# Editing a nanobody against cytochrome c oxidase assembly factor 6

The target was cytochrome c oxidase assembly factor 6, from Protostomia.

Target sequence: MSKSVGPISGKADREKCWGARDNYWNCLSRHEEKLGKEKASEKCAELRKPYESFCSRTWVKHFDRRREYLKFRAKVESGENPLPEEKEFKISGYKPESS

Starting nanobody, numbered sequentially along the chain: QVQLVESGGGLVQPGGSLRLSCAASGFTLSEYSSNWYRQVPGQGLEWVTSIFTGGSIEYADSVKGRFTVSRDNPKSTVSLQMNSLKPEDTGVYYCMALNEDNVPIHHWGQGTQVTVSS

Modelled complex:
């Protein structure tokens, strides 16, 4: 019996991709706060496999970017610094004050 | 050099409409997501809507069906059409551009006041 990894074209197929994405995202969210991004990614690696299997490569890239965007948005709304763990914000094309 | 400037705010009665504009300069707007946030009295910043570089649009549940965001990349402007306004929509509205490929690079405007009151 072949895997259900055919083209993402119907409602049921999209639900498999989104379900696997959500399982992976939930795992990352459970672990990132304690362990940080890199270690959480390692801990959730088993859930990334079905996510990459059910979702097209293009959709995986899209959803990975969307998750980073959504984390940024959540921090803005909470009043927290939305900077990445290890990286300072920089305004592209703008000359910053010494900060 | 990089700048976002909001305009179009004002005082309006409940049920009325306003159209906000956000003018971008110093960067290529089409390379960024365009976002509207508002600061509602007694609260922090609240996300309102986003239009992503690929053209997809998302709205907060509280504004769905009433607000419409649009972007004119050649004119480097983002617009927010706000219809059926409620007192709860009162706040300072900020536009923000976020680089989707290099989060967290972002630019913010200074905001425009919207007041919905009888």
């Amino acid at each position: 019996m072949s895997k259900s990894v055919g083209p993402i074209s119907g409602k049921a197929d999209r639900e498999k991709c989104w379900g696997a994405r959500d399982n992976y995202w939930n795992c990352l969210s459970r672990h990132e706060e304690k362990l940080g991004k890199e270690k959480a990614s390692e801990k959730c690696a088993e859930l990334r496999k079905p996510y990459e299997s059910f979702c097209s490569r293009t959709w995986v890239k899209h959803f990975d970017r969307r998750r980073e965007y959504l984390k940024f948005r959540a921090k803005v709304e909470s009043g927290e610094n939305p900077l990445p763990e290890e990286k300072e914000f920089k305004i592209s094309g703008y000359k910053p004050e010494s900060s | 050099q990089v700048q976002l400037v909001e305009s179009g705010g004002g005082l309006v009665q409940p049920g009325g409409s306003l159209r906000l504009s956000c003018a971008a300069s110093g960067f290529t707007l089409s390379e960024y997501s365009s976002n509207w946030y508002r600061q509602v009295p007694g609260q922090g910043l609240e996300w309102v809507t986003s239009i992503f570089t690929g053209g997809s649009i998302e709205y907060a549940d509280s504004v769905k069906g009433r607000f419409t965001v649009s972007r004119d990349n050649p004119k480097s402007t983002v617009s927010l059409q706000m219809n059926s306004l409620k007192p709860e929509d009162t706040g300072v509205y900020y536009c923000m551009a976020l680089n989707e490929d290099n989060v967290p690079i972002h630019h913010w405007g200074q905001g425009t006041q919207v007041t919905v009151s009888s």

All structures and binding effects described here were computed, not measured.

## 1. E58Q+M96Y

In the starting nanobody, the first parent sequence, E58 in CDR2 formed a salt bridge with target R66, and M96 in CDR3 lay against target F72. The modelled interface deteriorated sharply, and the variant could not be placed reliably. The lost charge pair or crowding by tyrosine could each have been responsible.

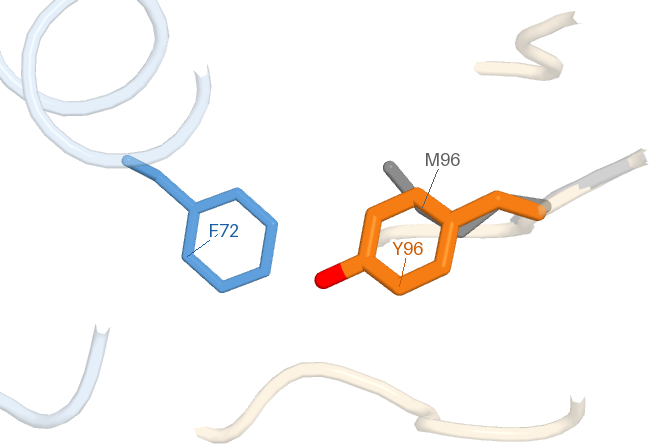
M96Y near target F72 on the earlier pose, with the old side chain gray, the new one orange and the target blue. Here and below, any dashes link polar atoms that lie close in one sampled model; the discussion ignores those that don't recur across predictions.

## 2. M96I+H106Y

Both CDR3 residues touched target F72, and H106 also reached target F89. This pair was predicted to be strongly deleterious, leaving no dependable binding geometry. Branched isoleucine or the larger tyrosine may have fitted poorly around F72.

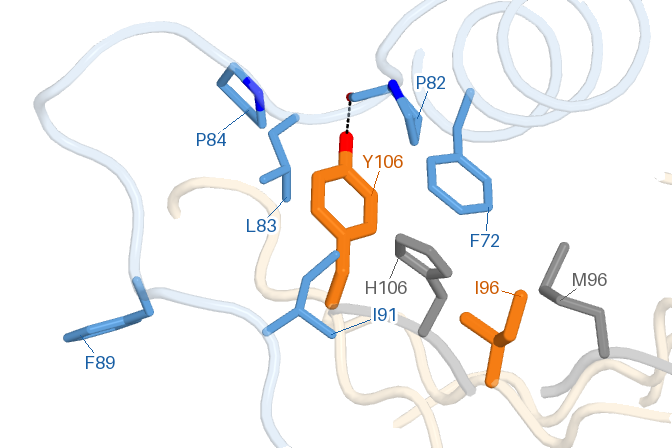
M96I and H106Y with target F72, L83 and F89.

## 3. D101S+V103L

In CDR3, D101 made a salt bridge with target R65, and V103 contacted target F72. The predicted effect was neutral, and the parent sequence was kept. In a shifted pose, S101 hydrogen-bonded to R65 and L103 met target E68. Binder E100 lost its own salt bridge to R65, but new contacts with target L83 and Y94 may have compensated.

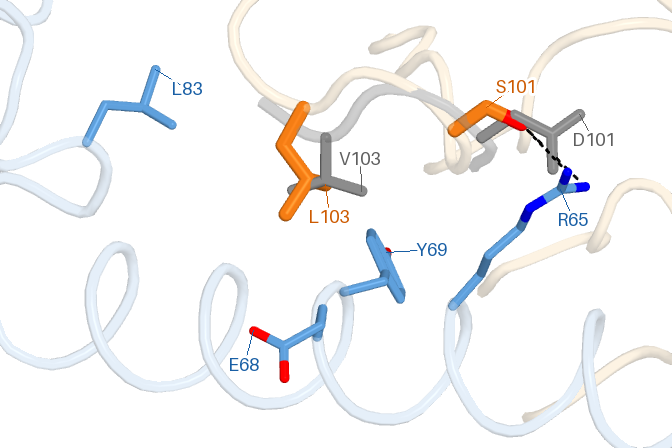
D101S and V103L near target R65 and E68, with the old binder laid onto the new pose.

## 4. N35V+N102D

N35 in CDR1 rested against target Y69 and hydrogen-bonded to it, while N102 in CDR3 had no stable contact. The modelled interface deteriorated, and its geometry became uncertain. Valine's side chain cannot make that hydrogen bond, a plausible cost, although the added charge at 102 may also have mattered.

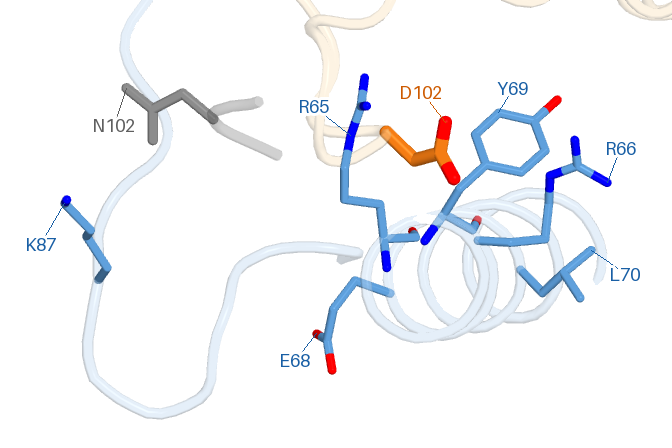
N102D on the earlier pose, with target R65, E68 and Y69.

## 5. Y32H+E58Q

Y32 in CDR1 made no lasting contact with the target, whereas E58 paired with target R66. The variant was predicted to be highly deleterious and had no trustworthy placement. A second setback involving E58Q pointed toward the salt bridge, though Y32 might have helped shape its own loop.

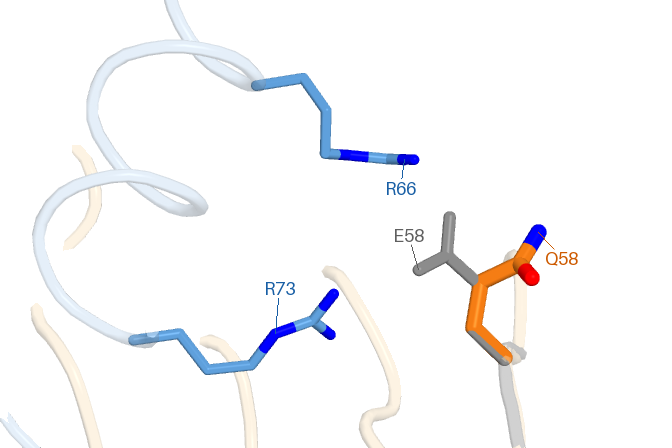
E58Q on the earlier pose, beside target R66 and R73.

## 6. N35A+L98E

Binder N35 and the CDR3 residue L98 both touched target Y69, the former with a hydrogen bond, and L98 also met target F72. A large deterioration of the modelled interface followed, with no convincing pose. Alanine removed a polar partner for Y69, and glutamate probably put a charge against aromatic rings without a counterion.

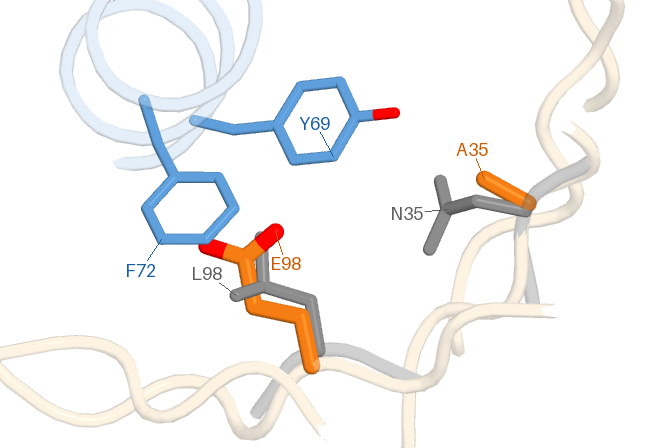
N35A and L98E on the earlier pose, with target Y69 and F72.

## 7. F52D+H106L

F52 in CDR2 lay against target R66 and Y69, and binder H106 against target F72 and F89. Together the edits were predicted to be severely deleterious, and the complex was poorly defined. Aspartate could in principle pair with R66, but it likely could not replace the broad surface of a phenyl ring. Leucine's share was unresolved.

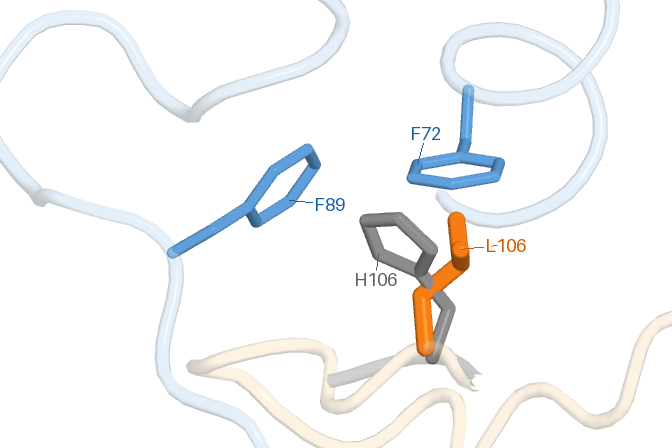
H106L on the earlier pose, near target F72 and F89.

## 8. Y32Q+H106V

Binder Y32 had no steady partner, while H106 touched target F72 and F89. Here the modelled interface deteriorated, and no reliable arrangement emerged. Tyrosine, leucine and valine at 106 had now all appeared in poorer variants, hinting that greater hydrophobicity did not suit this position, though each came with another edit.

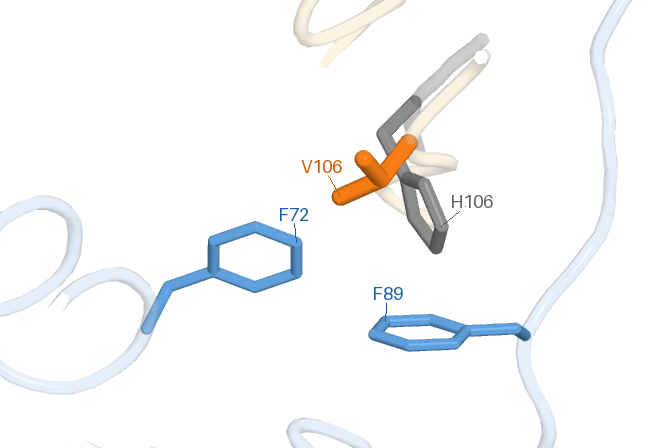
H106V beside target F72 and F89, laid onto the earlier pose.

## 9. F52G+P104G

Binder F52 contacted target R66 and Y69, and P104 in CDR3 met P84 in a target loop. The double glycine variant was predicted to be strongly deleterious and could not be positioned with confidence. It stripped side-chain surface from both sites and probably loosened both CDRs.

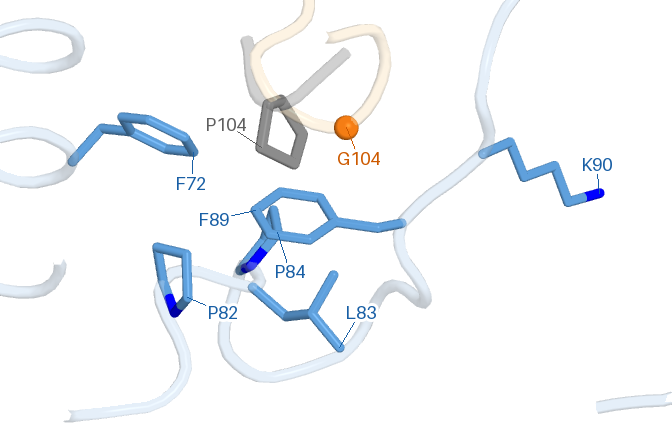
P104G on the earlier pose, with target P82, L83 and P84.

## 10. M96F+V103W

Binder M96 and V103 both leaned on target F72. With the two aromatic replacements the modelled interface deteriorated, leaving the pose in doubt. Tryptophan may have been too large, but this was also the third poorer variant to replace M96, suggesting that a flexible, unbranched chain fitted best there.

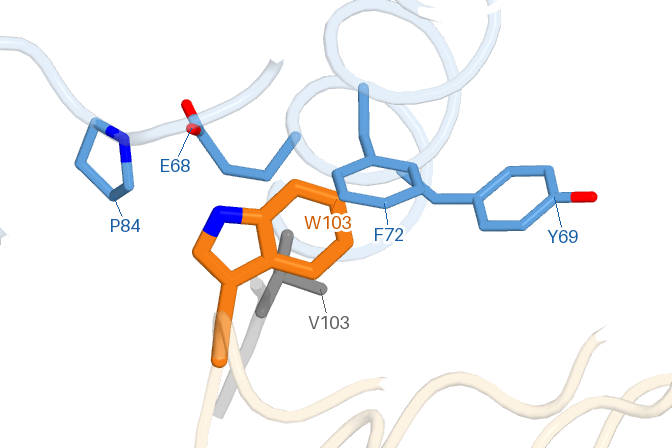
V103W on the earlier pose, among target E68, Y69, F72 and P84.

## 11. L98Y+V103Y

In the binder's CDR3, L98 touched target Y69 and F72, and V103 touched F72. The modelled interface improved, and this variant became the parent sequence.

Y98 kept both aromatic partners, while Y103 had no steady contact. The pose shifted: in the binder framework, Y37 gained a hydrogen bond to target Y69 and Y94 reached target I91, while binder E100 lost its salt bridge to target R65. A ring at 98 may have seated the binder better against Y69 and F72, although the two edits were not separated.

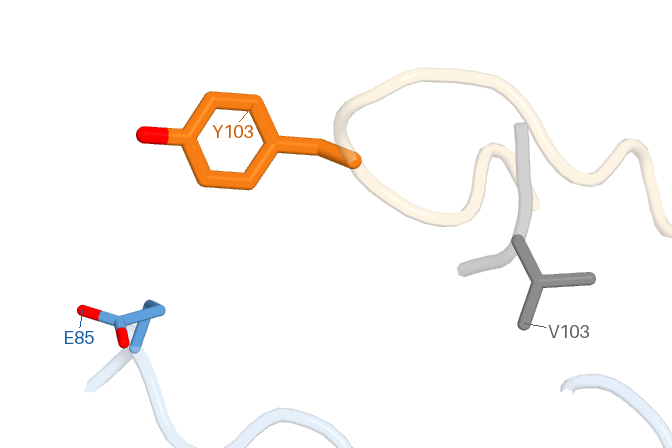
V103Y with target E85, the old binder laid onto the new pose.

## 12. N35H+S56F

Binder N35 contacted and hydrogen-bonded to target Y69, and in this parent sequence S56 in CDR2 hydrogen-bonded to target R66. The pair was predicted to be beneficial, and both edits were carried forward.

H35 preserved both interactions with Y69, while F56 spread over target T58, W59 and H62. Binder F52 also gained contact with H62, and E58 lay more closely along R66. Covering this largely aromatic helical patch plausibly outweighed the lost serine hydrogen bond, though histidine may have contributed too.

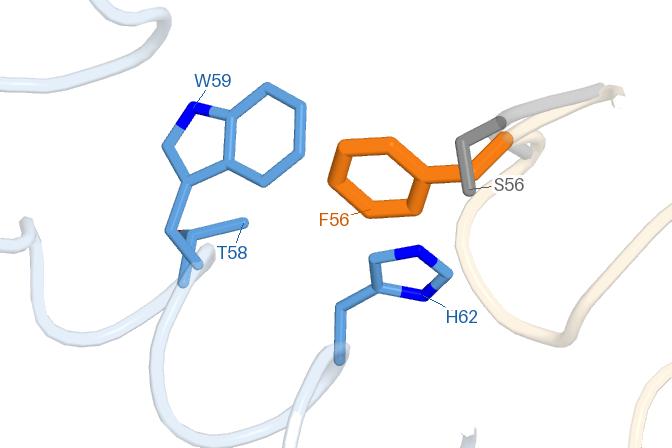
S56F against target T58, W59 and H62, with the old binder laid onto the new pose.

## 13. E58R+Y98P

Binder E58 lay along target R66 in a salt bridge, and Y98 touched target Y69 and F72. The modelled interface deteriorated markedly. In a shifted pose, R58 contacted target E77 and hydrogen-bonded to its backbone. P98 still met both rings, but binder H35 and Y37 lost their hydrogen bonds to Y69. Repulsion from R66, or proline's constraint on CDR3, could have displaced the binder.

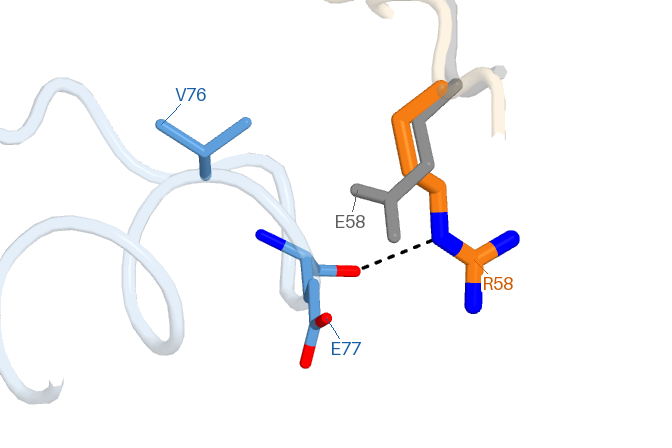
E58R near target V76 and E77, with the old binder laid onto the new pose.

## 14. F56D+E58Q

In CDR2, F56 covered target T58, W59 and H62, and E58 paired with target R66. This combination was predicted to be very deleterious, with no credible docking geometry. Both the aromatic contact and the original charge pair were removed, and an acid at 56 apparently could not stand in for them.

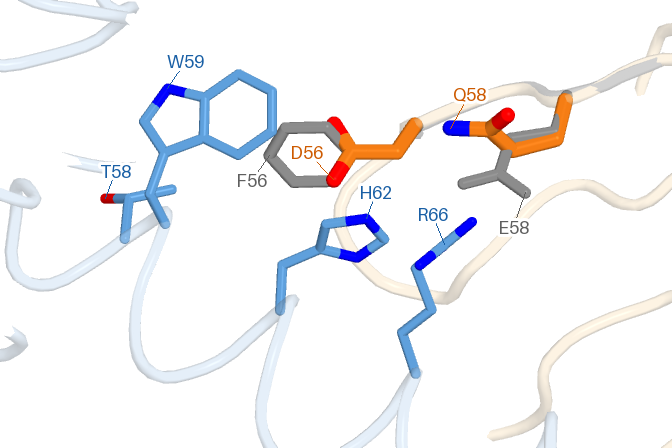
F56D and E58Q on the earlier pose, with target T58, W59, H62 and R66.

## 15. E100M+P104A

In the current parent sequence, binder E100 again formed a salt bridge with target R65 and lay along it, while P104 touched target L83. The edits were predicted to be neutral and were not kept. M100 stayed against R65, A104 only grazed target L83 and K87, and binder Y103 gained contact with target L83 and P84. The charge at 100 thus seemed dispensable, unless those gains masked its loss.

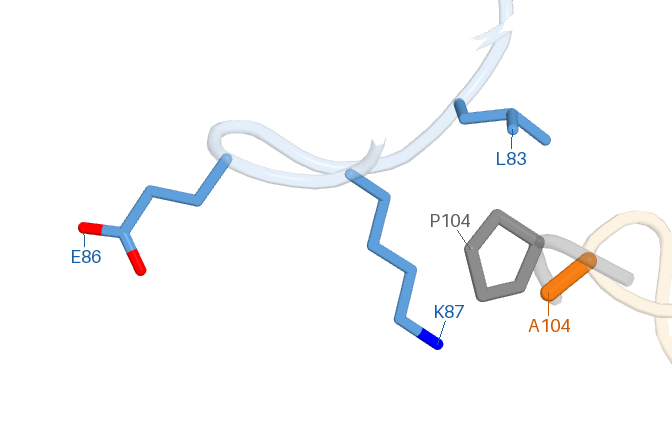
P104A with target L83, E86 and K87.

## 16. H35F+Y103H

Binder H35 touched and hydrogen-bonded to target Y69, while Y103 only brushed target E68. The modelled interface deteriorated. F35 remained against Y69 without the hydrogen bond, H103 found no stable partner, and new contacts from binder E100 to E68 and Y69 did not make up the difference. With the earlier valine and alanine variants, this suggested that position 35 needed a hydrogen-bonding side chain.

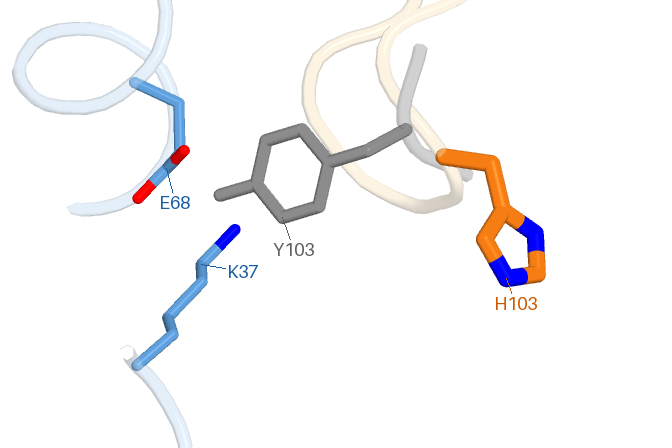
Y103H with target K37 and E68.

## 17. F56S+Y98L

These edits restored two starting residues, replacing binder F56, on target T58, W59 and H62, and Y98, on target Y69 and F72. The reversion was predicted to be strongly deleterious. S56 made no steady contact, and L98 touched only F72. Binder F52 lost target H62, and the hydrogen bonds to Y69 passed from binder H35 and Y37 to W47 and S50. The two rings had probably helped hold their neighbours in place.

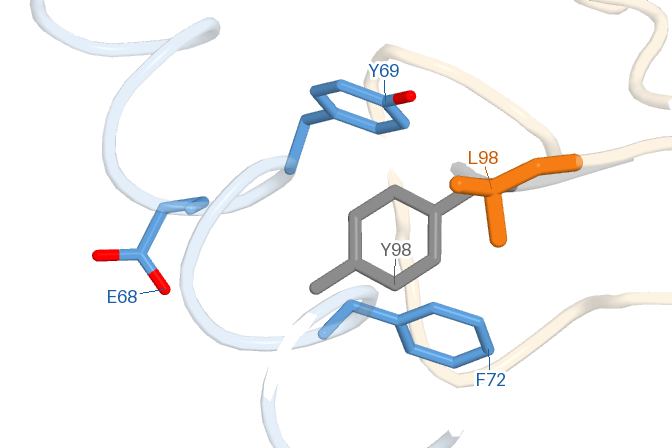
Y98L with target E68, Y69 and F72.

## 18. F52L+Y98F

Binder F52 spanned target H62, R66 and Y69, and Y98 contacted target Y69 and F72. Deterioration of the modelled interface followed. L52 kept only R66, and binder E58 lost its close fit along that arginine. F98 retained both aromatic partners and added target E68. The smaller side chain at 52 was therefore the likelier cause, although a role for the Y98 hydroxyl remained possible.

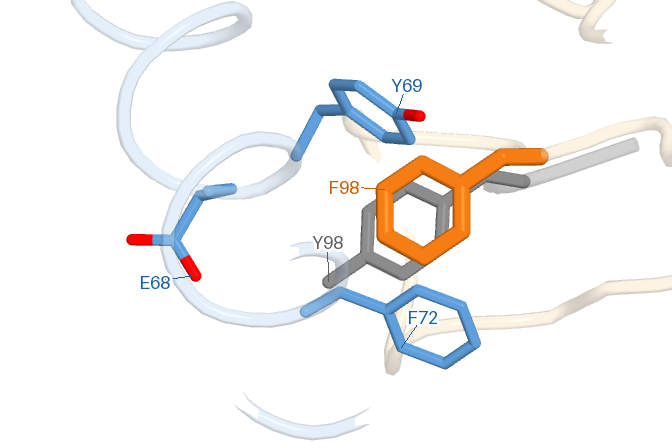
Y98F with target E68, Y69 and F72.

## 19. P104V+H106N

In CDR3, P104 touched target L83, and H106 touched target F72, L83 and F89. The modelled interface improved, and both edits were retained.

V104 reached target L83, P84 and K87, and binder Y103 also settled against L83 and P84. N106 kept only F72, and binder F52 lost contact with target R66. Valine probably filled the space along the target loop better than proline or alanine had, while asparagine kept 106 small and polar. Neither edit was tested alone.

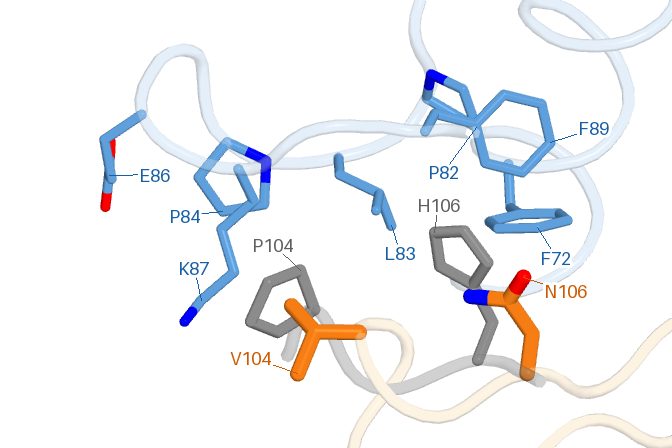
P104V and H106N with target F72, L83, P84, K87 and F89.

## What the target wants from a binder

The best design overall was variant 19, carrying N35H+S56F+L98Y+V103Y+P104V+H106N. Its modelled interface was confidently placed and greatly improved over the start.

Final sequence: QVQLVESGGGLVQPGGSLRLSCAASGFTLSEYSSHWYRQVPGQGLEWVTSIFTGGFIEYADSVKGRFTVSRDNPKSTVSLQMNSLKPEDTGVYYCMAYNEDNYVINHWGQGTQVTVSS

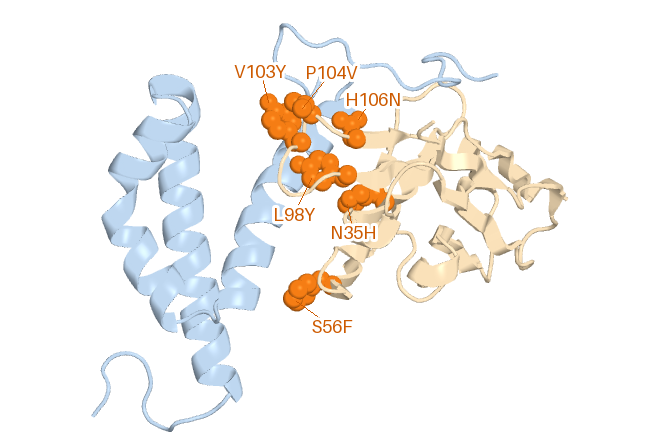
The final complex, with the target pale blue, the binder pale orange and side chains that differ from the start as orange spheres.

Because edits always came in pairs, the preferences at single positions remained inferences. The predictions centred on the helical face bearing target Y69 and F72. They favored an aromatic residue at binder 98, with tyrosine in the best design, flexible methionine at 96, and a hydrogen-bonding side chain such as histidine at 35, which joined binder Y37 in engaging Y69.

In CDR2, they favored phenylalanines at 52 and 56 to cover target Y69, H62 and W59, and glutamate at 58 to pair with target R66. Binder E100 and D101 formed salt bridges with target R65, but each could be replaced in a variant predicted to be neutral.

Along the target loop containing L83, P84 and K87, the favored binder residues were tyrosine at 103 and valine at 104, with asparagine nearby at 106 against target F72. Unedited framework residues completed the interface: binder Y37, L45, W47 and W108 gathered around target R73 and V76, while binder Q39 and Y94 reached target Y94.

The predictions argued against removing or reversing the charge at binder 58, shrinking the rings at 52 and 56, and losing the hydrogen bond at 35. They also disfavored aromatic or branched residues at 96, glutamate or proline at 98, and more hydrophobic replacements at 106.